# Side-chain swaps in a nanobody against a haemolysin-type calcium binding-related domain

The target was a haemolysin-type calcium binding-related domain-containing protein from a Pseudomonadota bacterium, possibly a single domain of it: MSCCIPNKILQLVERNLPLSVGWRSIDQVFFDATVDPAGITVTMTGSDLVISYGTSDQLTIENWTDADYRIEQFHFAWDSSTLTDFQMDGLIAP

The starting binder was a 113-residue nanobody (VHH): QVQLQESGGGLVQPGGSLRLSCAASGTGQAQWLVGWYRQAPGKERELVASIRGVKHPIYAESVEGRFTISRDNVKNTLYLQMNSLKPEDTAMYYCRDMPMKSWGQGTQVTVSS

Predicted complex (target, then binder):
């Protein structure tokens, strides 16, 4: 684990593409067992996706509107489920 | 602020086709992440298709292979081509600019014999 992995996140998996950098290179997020997928809140701020997954826990994915910056899978140890980028699009609060 | 206007809905028989349009106007951009939602009577509004830019469309499993989302950046218009329509597709259809949190007023699609 590195000091840059957000709280309650076990792993960030990089894309197998040489053009990716930083958050651009991440295609999977693994949440630990304390994060219930039914309890997350998803919003957008400008072009960025903001996932609130705990009282003070939030993940900001910059440039969510750009296909090259998509995170395609969000895994939840809570119930062994996975949410896709499409399902995250569908969860964006009105 | 972005204003969205849907059109192209109507009454069609099962197996028929319709093409929905969503014209965007006003300040801001309707080109980043846009989508079509639908709401059938007694059901929650659900995302049907989304697209980033002019490529990378993504679809709900229930419409994949039958519906096509596309976008014309010159006309600033989002489209939903709906083929092989089924009675289950009957709903009010809305377009949305997700970053701007803008919705259209909706256009009714009714599929019945």
């Amino acid at each position: 684990m590195s000091c840059c992995i957000p709280n309650k996140i076990l792993q960030l998996v990089e894309r197998n593409l040489p053009l990716s950098v930083g958050w651009r290179s991440i295609d999977q997020v693994f949440f630990d067992a304390t994060v219930d997928p039914a309890g997350i809140t998803v919003t957008m701020t400008g072009s960025d996706l903001v996932i609130s997954y705990g009282t003070s826990d939030q993940l900001t994915i910059e440039n969510w509107t750009d296909a090259d910056y998509r995170i395609e899978q969000f895994h939840f140890a809570w119930d062994s489920s996975t949410l896709t980028d499409f399902q995250m699009d569908g969860l964006i609060a009105p | 602020q972005v204003q969205l206007q849907e059109s192209g809905g109507g009454l069609v028989q099962p197996g028929g086709s319709l093409r929905l349009s969503c014209a965007a106007s006003g300040t801001g951009q309707a080109q980043w992440l846009v989508g079509w939602y639908r709401q059938a009577p007694g059901k929650e509004r659900e995302l049907v298709a989304s697209i980033r830019g002019v490529k990378h469309p993504i679809y709900a499993e229930s419409v994949e292979g039958r519906f096509t989302i596309s976008r014309d950046n010159v006309k600033n218009t989002l489209y939903l081509q709906m083929n092989s329509l089924k009675p289950e597709d009957t709903a009010m259809y809305y377009c949305r600019d997700m970053p701007m949190k803008s919705w259209g007023q909706g256009t009714q699609v009714t599929v019945s014999s």

The target site combined a strand residue (Met44), loop residues (including Trp64, Thr65, Arg70 and Ile92 to Pro94) and helical residues (Ala67, Asp85, Phe86, Asp89 and Gly90). The starting nanobody reached it with all three complementarity-determining regions (CDRs) and with framework residues Leu47 and Ala60. Residues are numbered sequentially along each chain, rather than by an antibody scheme.

All structures and outcomes were computational predictions, untested by experiment. Each variant was built from the best design so far and compared with it.

## 1. Arg96Met

Arg96Met was predicted to strongly disfavor complex formation. In CDR3, Arg96 had hydrogen-bonded to the backbone of target Ile92 and Ala93, and the variant could not be placed reliably on the target. Methionine keeps a long side chain but has neither charge nor hydrogen-bond donors, so losing this backbone anchor was a plausible cause.

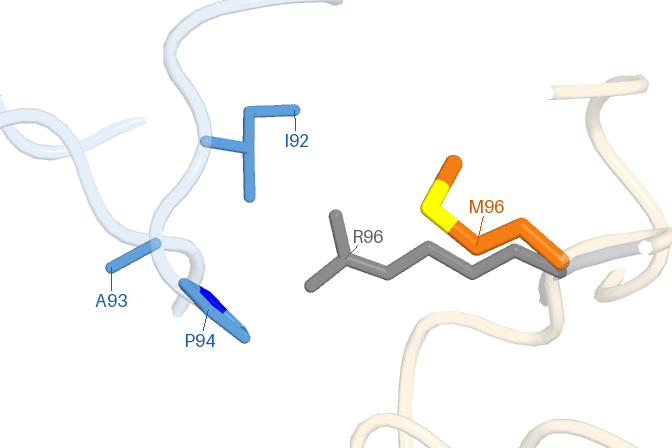
Arg96Met overlaid on the earlier pose near target Ile92, Ala93 and Pro94, with the old side chain gray, the new one orange and target residues blue. Only one of the repeated predictions is pictured each time, with dashes for its possible hydrogen bonds; the text goes by what most predictions agree on, which may be fewer bonds.

## 2. Ser50Asp and Pro99Ile

With Ser50Asp and Pro99Ile, affinity was estimated to be far lower than that of the starting design, and the binding mode was uncertain. Ser50 in CDR2 had hydrogen-bonded to target Asp89, while Pro99 in CDR3 had rested against target Met44. A second carboxylate beside Asp89 could be repulsive, but this variant did not separate the two swaps.

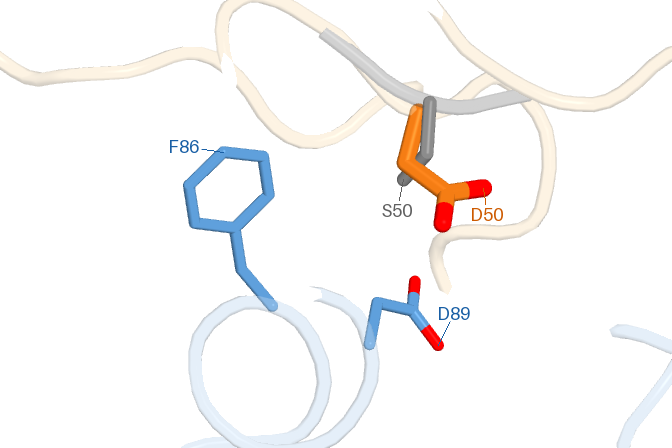
Ser50Asp overlaid on the earlier pose, beside target Phe86 and Asp89.

## 3. Pro99Tyr

The predicted binding outcome for Pro99Tyr was a large loss. Proline's contact with target Met44 gave way to a complex with no dependable geometry. Proline is compact and restricts its own backbone, so tyrosine may have crowded the site or loosened CDR3.

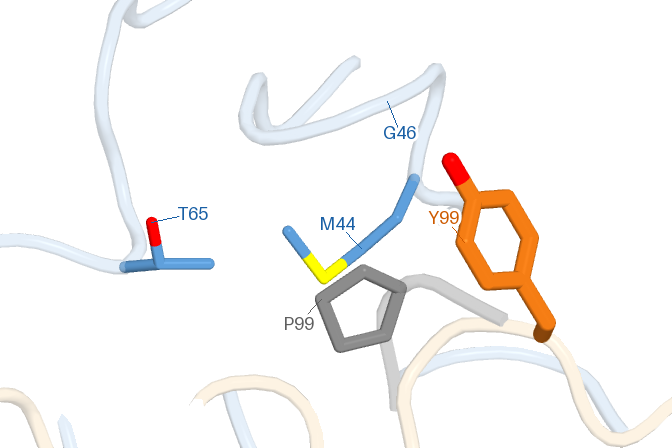
Pro99Tyr overlaid on the earlier pose, near target Met44, Gly46 and Thr65.

## 4. Met98Asp and Lys101Phe

Together, Met98Asp and Lys101Phe were predicted to weigh heavily against complex formation, leaving no credible binding mode. Within CDR3, Met98 had lain against target Ile92, and Lys101 had only grazed target Met44. Aspartate is a poor partner for a hydrocarbon side chain, although replacing the flexible lysine with a rigid ring could also have contributed.

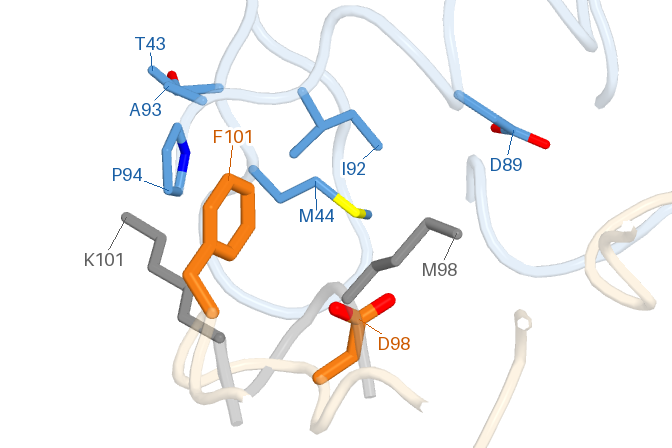
Met98Asp and Lys101Phe overlaid on the earlier pose, near target Met44, Ile92 and Pro94.

## 5. Leu33Phe

The Leu33Phe variant's affinity was estimated to be higher than that of the starting design. In CDR1, leucine had touched target Thr65 and Asp89. Phenylalanine kept those contacts and also reached Met44, Trp64 and Ile92, suggesting that its ring filled a largely hydrophobic hollow more completely.

Elsewhere, binder Trp103 gained contact with target Pro94, while binder Trp32 and Met98 lost contact with target Thr65 and Ile92, respectively. Phe33 was carried forward.

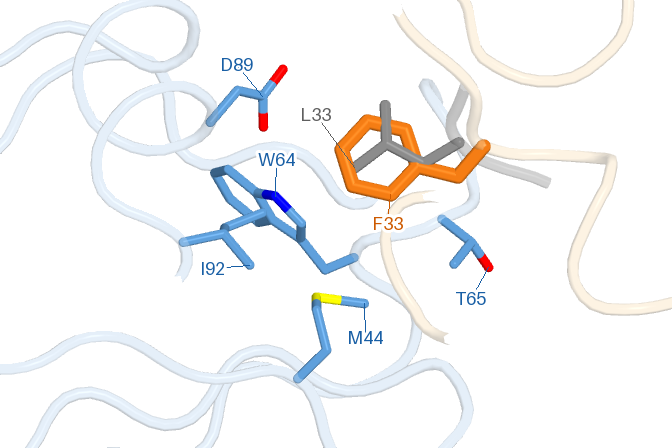
Leu33Phe among target Met44, Trp64, Thr65, Asp89 and Ile92.

## 6. Phe33Met and Arg52Tyr

For Phe33Met with Arg52Tyr, the modelled outcome relative to the best design so far was a large loss, with no reliable placement. Arg52 in CDR2 had formed a salt bridge with target Asp89, hydrogen-bonded to the Trp64 backbone and touched Thr65, Ala67 and Arg70. Tyrosine cannot form that salt bridge, and methionine lacks the flat face of Phe33. Either change could have been responsible.

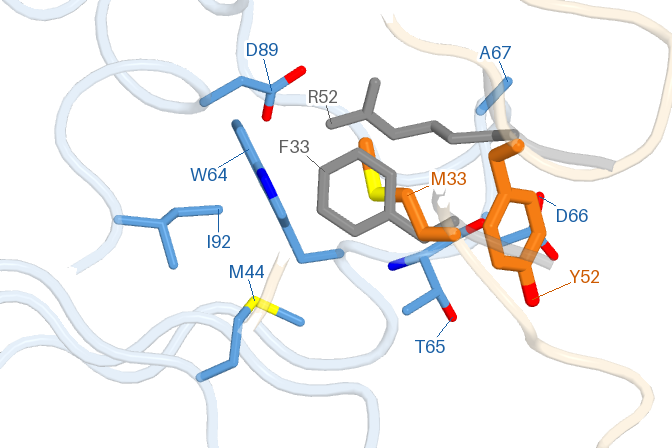
Phe33Met and Arg52Tyr overlaid on the earlier pose, near target Trp64, Thr65, Ala67 and Asp89.

## 7. Phe33Ala

Phe33Ala was expected to strongly disfavor complex formation, and the nanobody's position became uncertain. A methyl group could hardly span target Met44, Trp64 and Ile92 as the ring had, so the swap probably left the hollow unfilled.

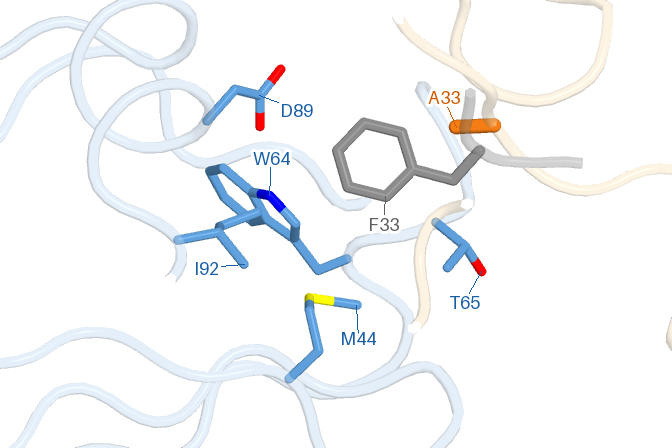
Phe33Ala overlaid on the earlier pose, among target Met44, Trp64 and Ile92.

## 8. His56Glu

The His56Glu variant's estimated affinity fell far below that of the best design so far. His56 in CDR2 had leaned on target Ala67, and the variant had no trustworthy binding mode. That modest contact did not explain so large an effect. Added negative charge near target Asp85 was one possibility, although the positive Arg70 also lay nearby.

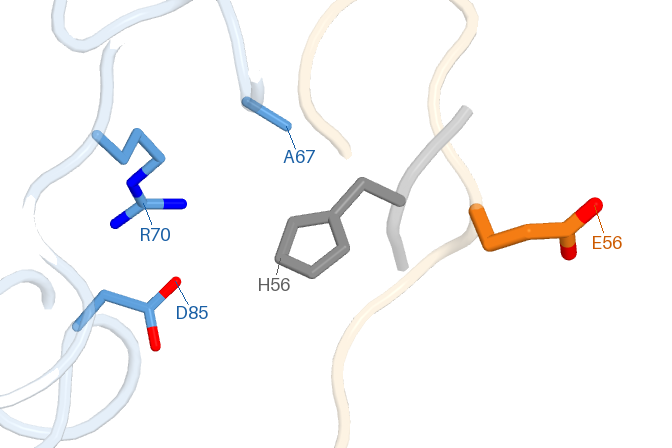
His56Glu near target Ala67, Arg70 and Asp85.

## 9. Phe33Gln

The computed binding outcome for Phe33Gln was a large loss, again without a well-defined complex. Glutamine has more reach than alanine, but its amide needs hydrogen-bond partners when buried. It was probably a poor match for the nonpolar surfaces of target Met44, Trp64 and Ile92 that phenylalanine had covered.

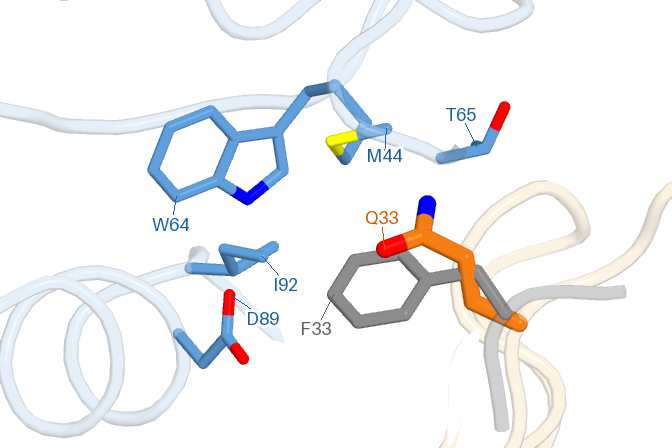
Phe33Gln overlaid on the earlier pose, among target Met44, Trp64 and Ile92.

## 10. Arg52Ser and Ile58Phe

Combining Arg52Ser with Ile58Phe was predicted to make complex formation much less favorable, and no convincing arrangement emerged. Serine lacks the length and charge with which Arg52 had linked target Trp64 and Asp89. Also in CDR2, Ile58 had contacted target Phe86, where a bulkier ring might not fit. Neither effect was isolated.

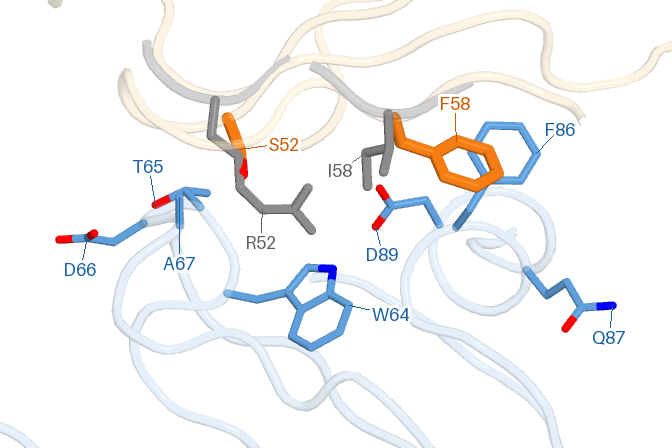
Arg52Ser and Ile58Phe overlaid on the earlier pose, near target Trp64, Phe86 and Asp89.

## 11. Pro99Phe

With Pro99Phe, affinity was estimated to be much lower than that of the best design so far, and the binding geometry was unresolved. The result echoed Pro99Tyr, so the tyrosine hydroxyl was unlikely to be the sole problem. Both swaps put a large ring where proline had met target Met44, and both removed its backbone constraint.

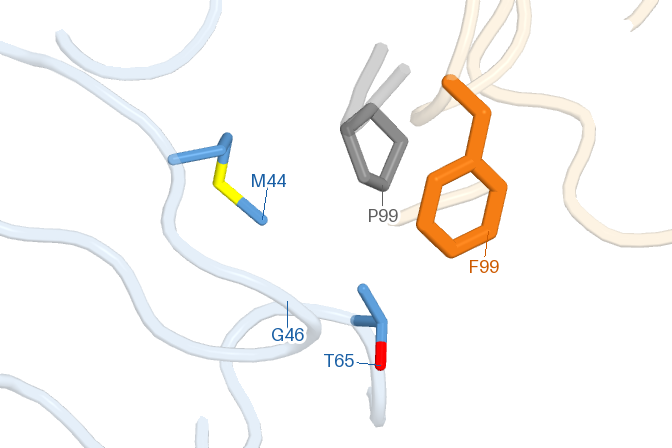
Pro99Phe overlaid on the earlier pose, near target Met44, Gly46 and Thr65.

## 12. Ile58Asn

The predicted binding outcome for Ile58Asn was a gain over the best design so far. Asparagine preserved isoleucine's contact with target Phe86 and added a hydrogen bond to Asp85, while binder Ser50 lost its bond to target Asp89. A small amide may have suited this boundary between aromatic and acidic residues better than a pure hydrocarbon. Asn58 was kept alongside Phe33.

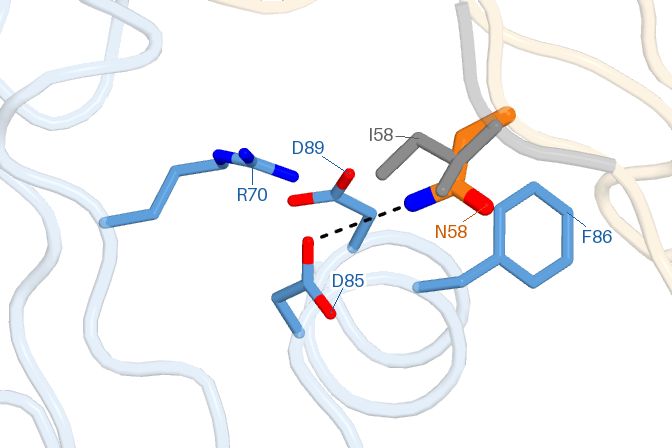
Ile58Asn near target Asp85, Phe86 and Asp89.

## 13. Phe33Tyr and Pro99Arg

Phe33Tyr with Pro99Arg was computed to strongly disfavor complex formation, and the nanobody could not be positioned with confidence. One swap added a hydroxyl to the ring lying against target Met44, Trp64, Thr65 and Asp89. The other replaced the proline beside Met44 with a long, charged side chain. Both added polarity near nonpolar surface, but their separate costs were unknown.

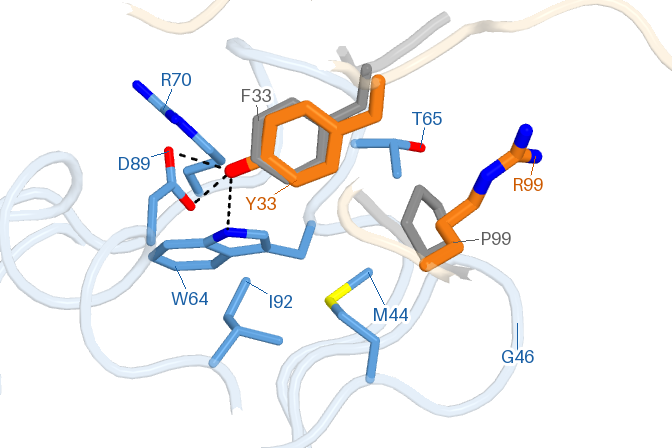
Phe33Tyr and Pro99Arg near target Met44, Trp64, Thr65 and Asp89.

## 14. Phe33Gly

The Phe33Gly variant's affinity was estimated to be far below that of the best design so far, with no reliable binding mode. Glycine offered no side chain to target Met44, Trp64, Thr65 or Asp89. As with alanine, an empty hollow was the likely explanation, perhaps compounded by a more flexible backbone.

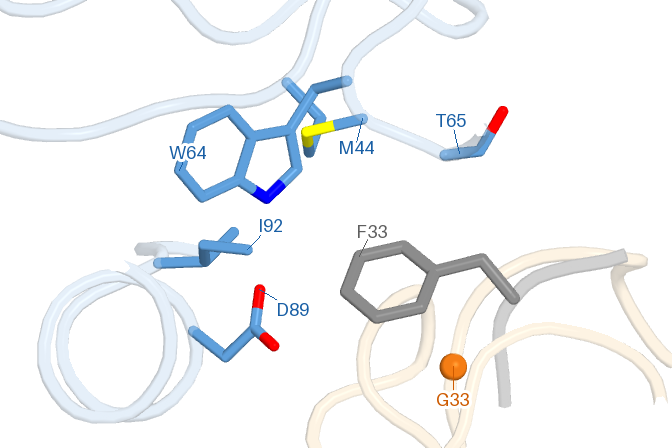
Phe33Gly near target Met44, Trp64, Thr65 and Asp89.

## 15. Pro99Ile

For Pro99Ile alone, the predicted binding outcome was a large loss. This variant did adopt a defined pose, in which isoleucine contacted target Thr65 instead of Met44. Binder Lys101 now touched Met44 and hydrogen-bonded to its backbone, binder Ser50 regained its bond to target Asp89, and binder Arg52 drew away from the like-charged target Arg70.

These apparently useful changes did not account for the loss. Together with the aromatic swaps, the result suggested that proline's shape or rigidity mattered more than hydrophobicity.

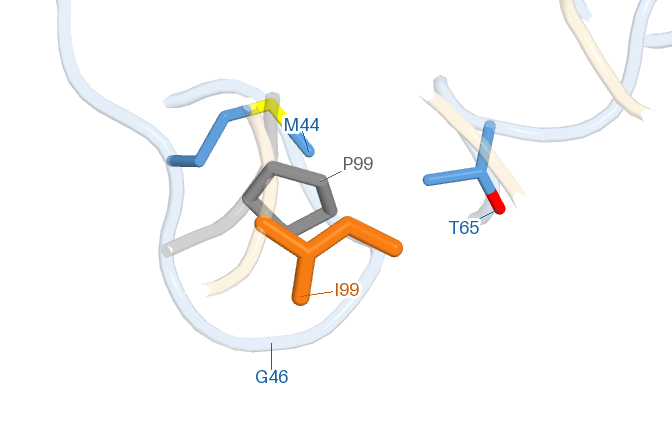
Pro99Ile near target Met44, Gly46 and Thr65.

## 16. Phe33Pro and Arg52Phe

Phe33Pro with Arg52Phe was expected to sharply disfavor complex formation, and the complex was poorly defined. Proline removed the ring that had met target Met44 and Trp64, and could have distorted CDR1. Phenylalanine at 52 could supply neither the salt bridge to target Asp89 nor the hydrogen bond to the Trp64 backbone. The loss could not be assigned to either swap.

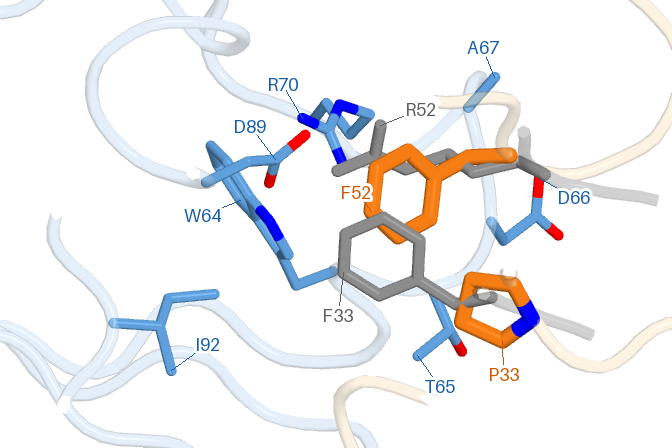
Phe33Pro and Arg52Phe near target Trp64, Thr65, Arg70 and Asp89.

## 17. Ser50Thr and Tyr59His

With Ser50Thr and Tyr59His, affinity was estimated to be higher than that of the best design so far. Before and after these CDR2 swaps, residue 50 only brushed target Phe86 and Asp89, and residue 59 only brushed Phe86. The contacts therefore did not explain the gain. Threonine's extra methyl or histidine's smaller ring may have subtly adjusted the binder's shape. Both swaps were carried forward, with neither credited individually.

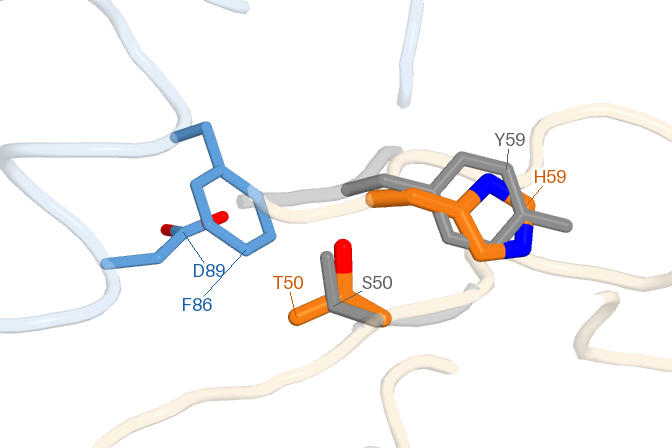
Ser50Thr and Tyr59His near target Phe86 and Asp89.

## 18. Phe33Tyr

The modelled binding outcome for Phe33Tyr alone was a large loss. Tyrosine retained the contacts with target Met44, Trp64, Thr65 and Asp89 and added a hydrogen bond to Asp89. However, it no longer touched Ile92, and binder Arg96 lost contact with target Pro94. Accommodating the hydroxyl may have cost more in desolvation and fit than the new bond returned.

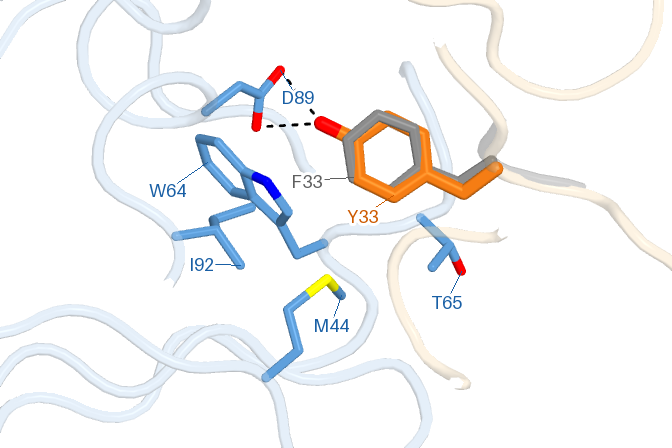
Phe33Tyr among target Met44, Trp64, Thr65, Asp89 and Ile92.

## 19. Phe33Trp

Phe33Trp was predicted to disfavor complex formation, though less severely than tyrosine. Tryptophan touched the same target residues as phenylalanine, and binder Arg52 gained a hydrogen bond to the target's Thr65 backbone. In CDR3, however, Arg96 lost contact with target Pro94 and Pro99 with target Met44. The larger ring apparently occupied the hollow at the expense of its neighbors.

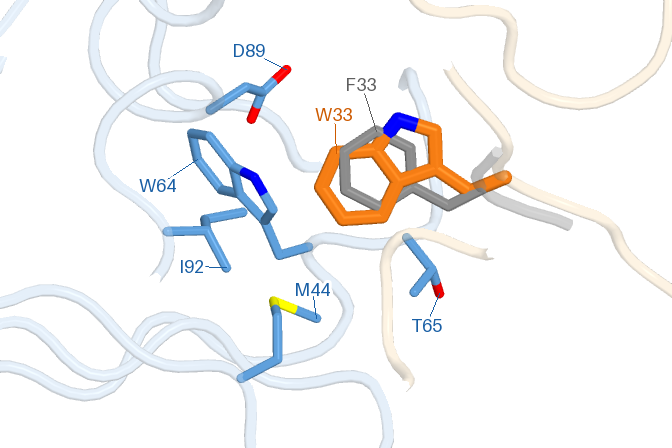
Phe33Trp among target Met44, Trp64, Thr65, Asp89 and Ile92.

## The best design and the target's preferences

The best design overall carried Leu33Phe, Ser50Thr, Ile58Asn and Tyr59His. It had a confidently modelled interface and was predicted to bind far better than the starting nanobody.

Its sequence was: QVQLQESGGGLVQPGGSLRLSCAASGTGQAQWFVGWYRQAPGKERELVATIRGVKHPNHAESVEGRFTISRDNVKNTLYLQMNSLKPEDTAMYYCRDMPMKSWGQGTQVTVSS

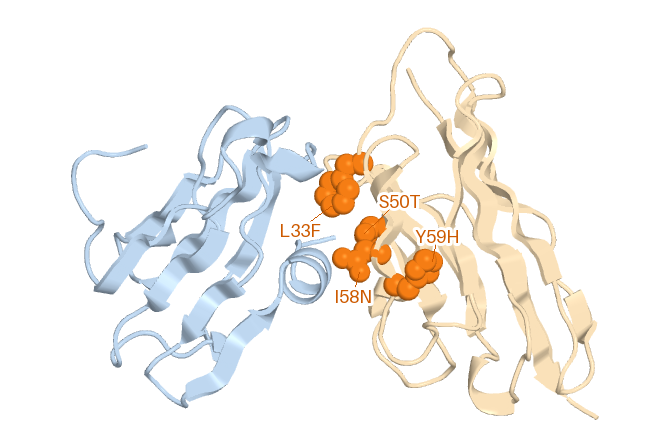
The final complex, with the target pale blue, the binder pale orange and side chains that differ from the start as orange spheres.

The predictions favored a nonpolar ring of phenylalanine's size at binder position 33, against target Met44, Trp64, Thr65, Asp89 and Ile92. Leucine and tryptophan were less suitable, and tiny or polar replacements fared far worse.

They also favored two arginines directed at the target backbone. Arg96 hydrogen-bonded to Ala93 and touched Pro94, while Arg52 hydrogen-bonded to Trp64 and paired with Asp89. The case for Arg52 was less direct, because it was never changed alone.

Around target Phe86, the preferred binder surface held Leu47, Ala60 and a small polar Asn58, with Thr50 and His59 supported only as a pair. Asn58's hydrogen bond to target Asp85 was absent from the final model, so its role remained uncertain. Binder His56 against target Ala67, Pro99 against Met44, and Lys101 and Trp103 against Pro94 completed the interface.

Overall, the predictions favored a close fit at 33 and retention of Arg52, Arg96 and Pro99. They argued against glutamate at 56, bulkier side chains at 99, and extra hydrogen bonds gained at the cost of nonpolar packing.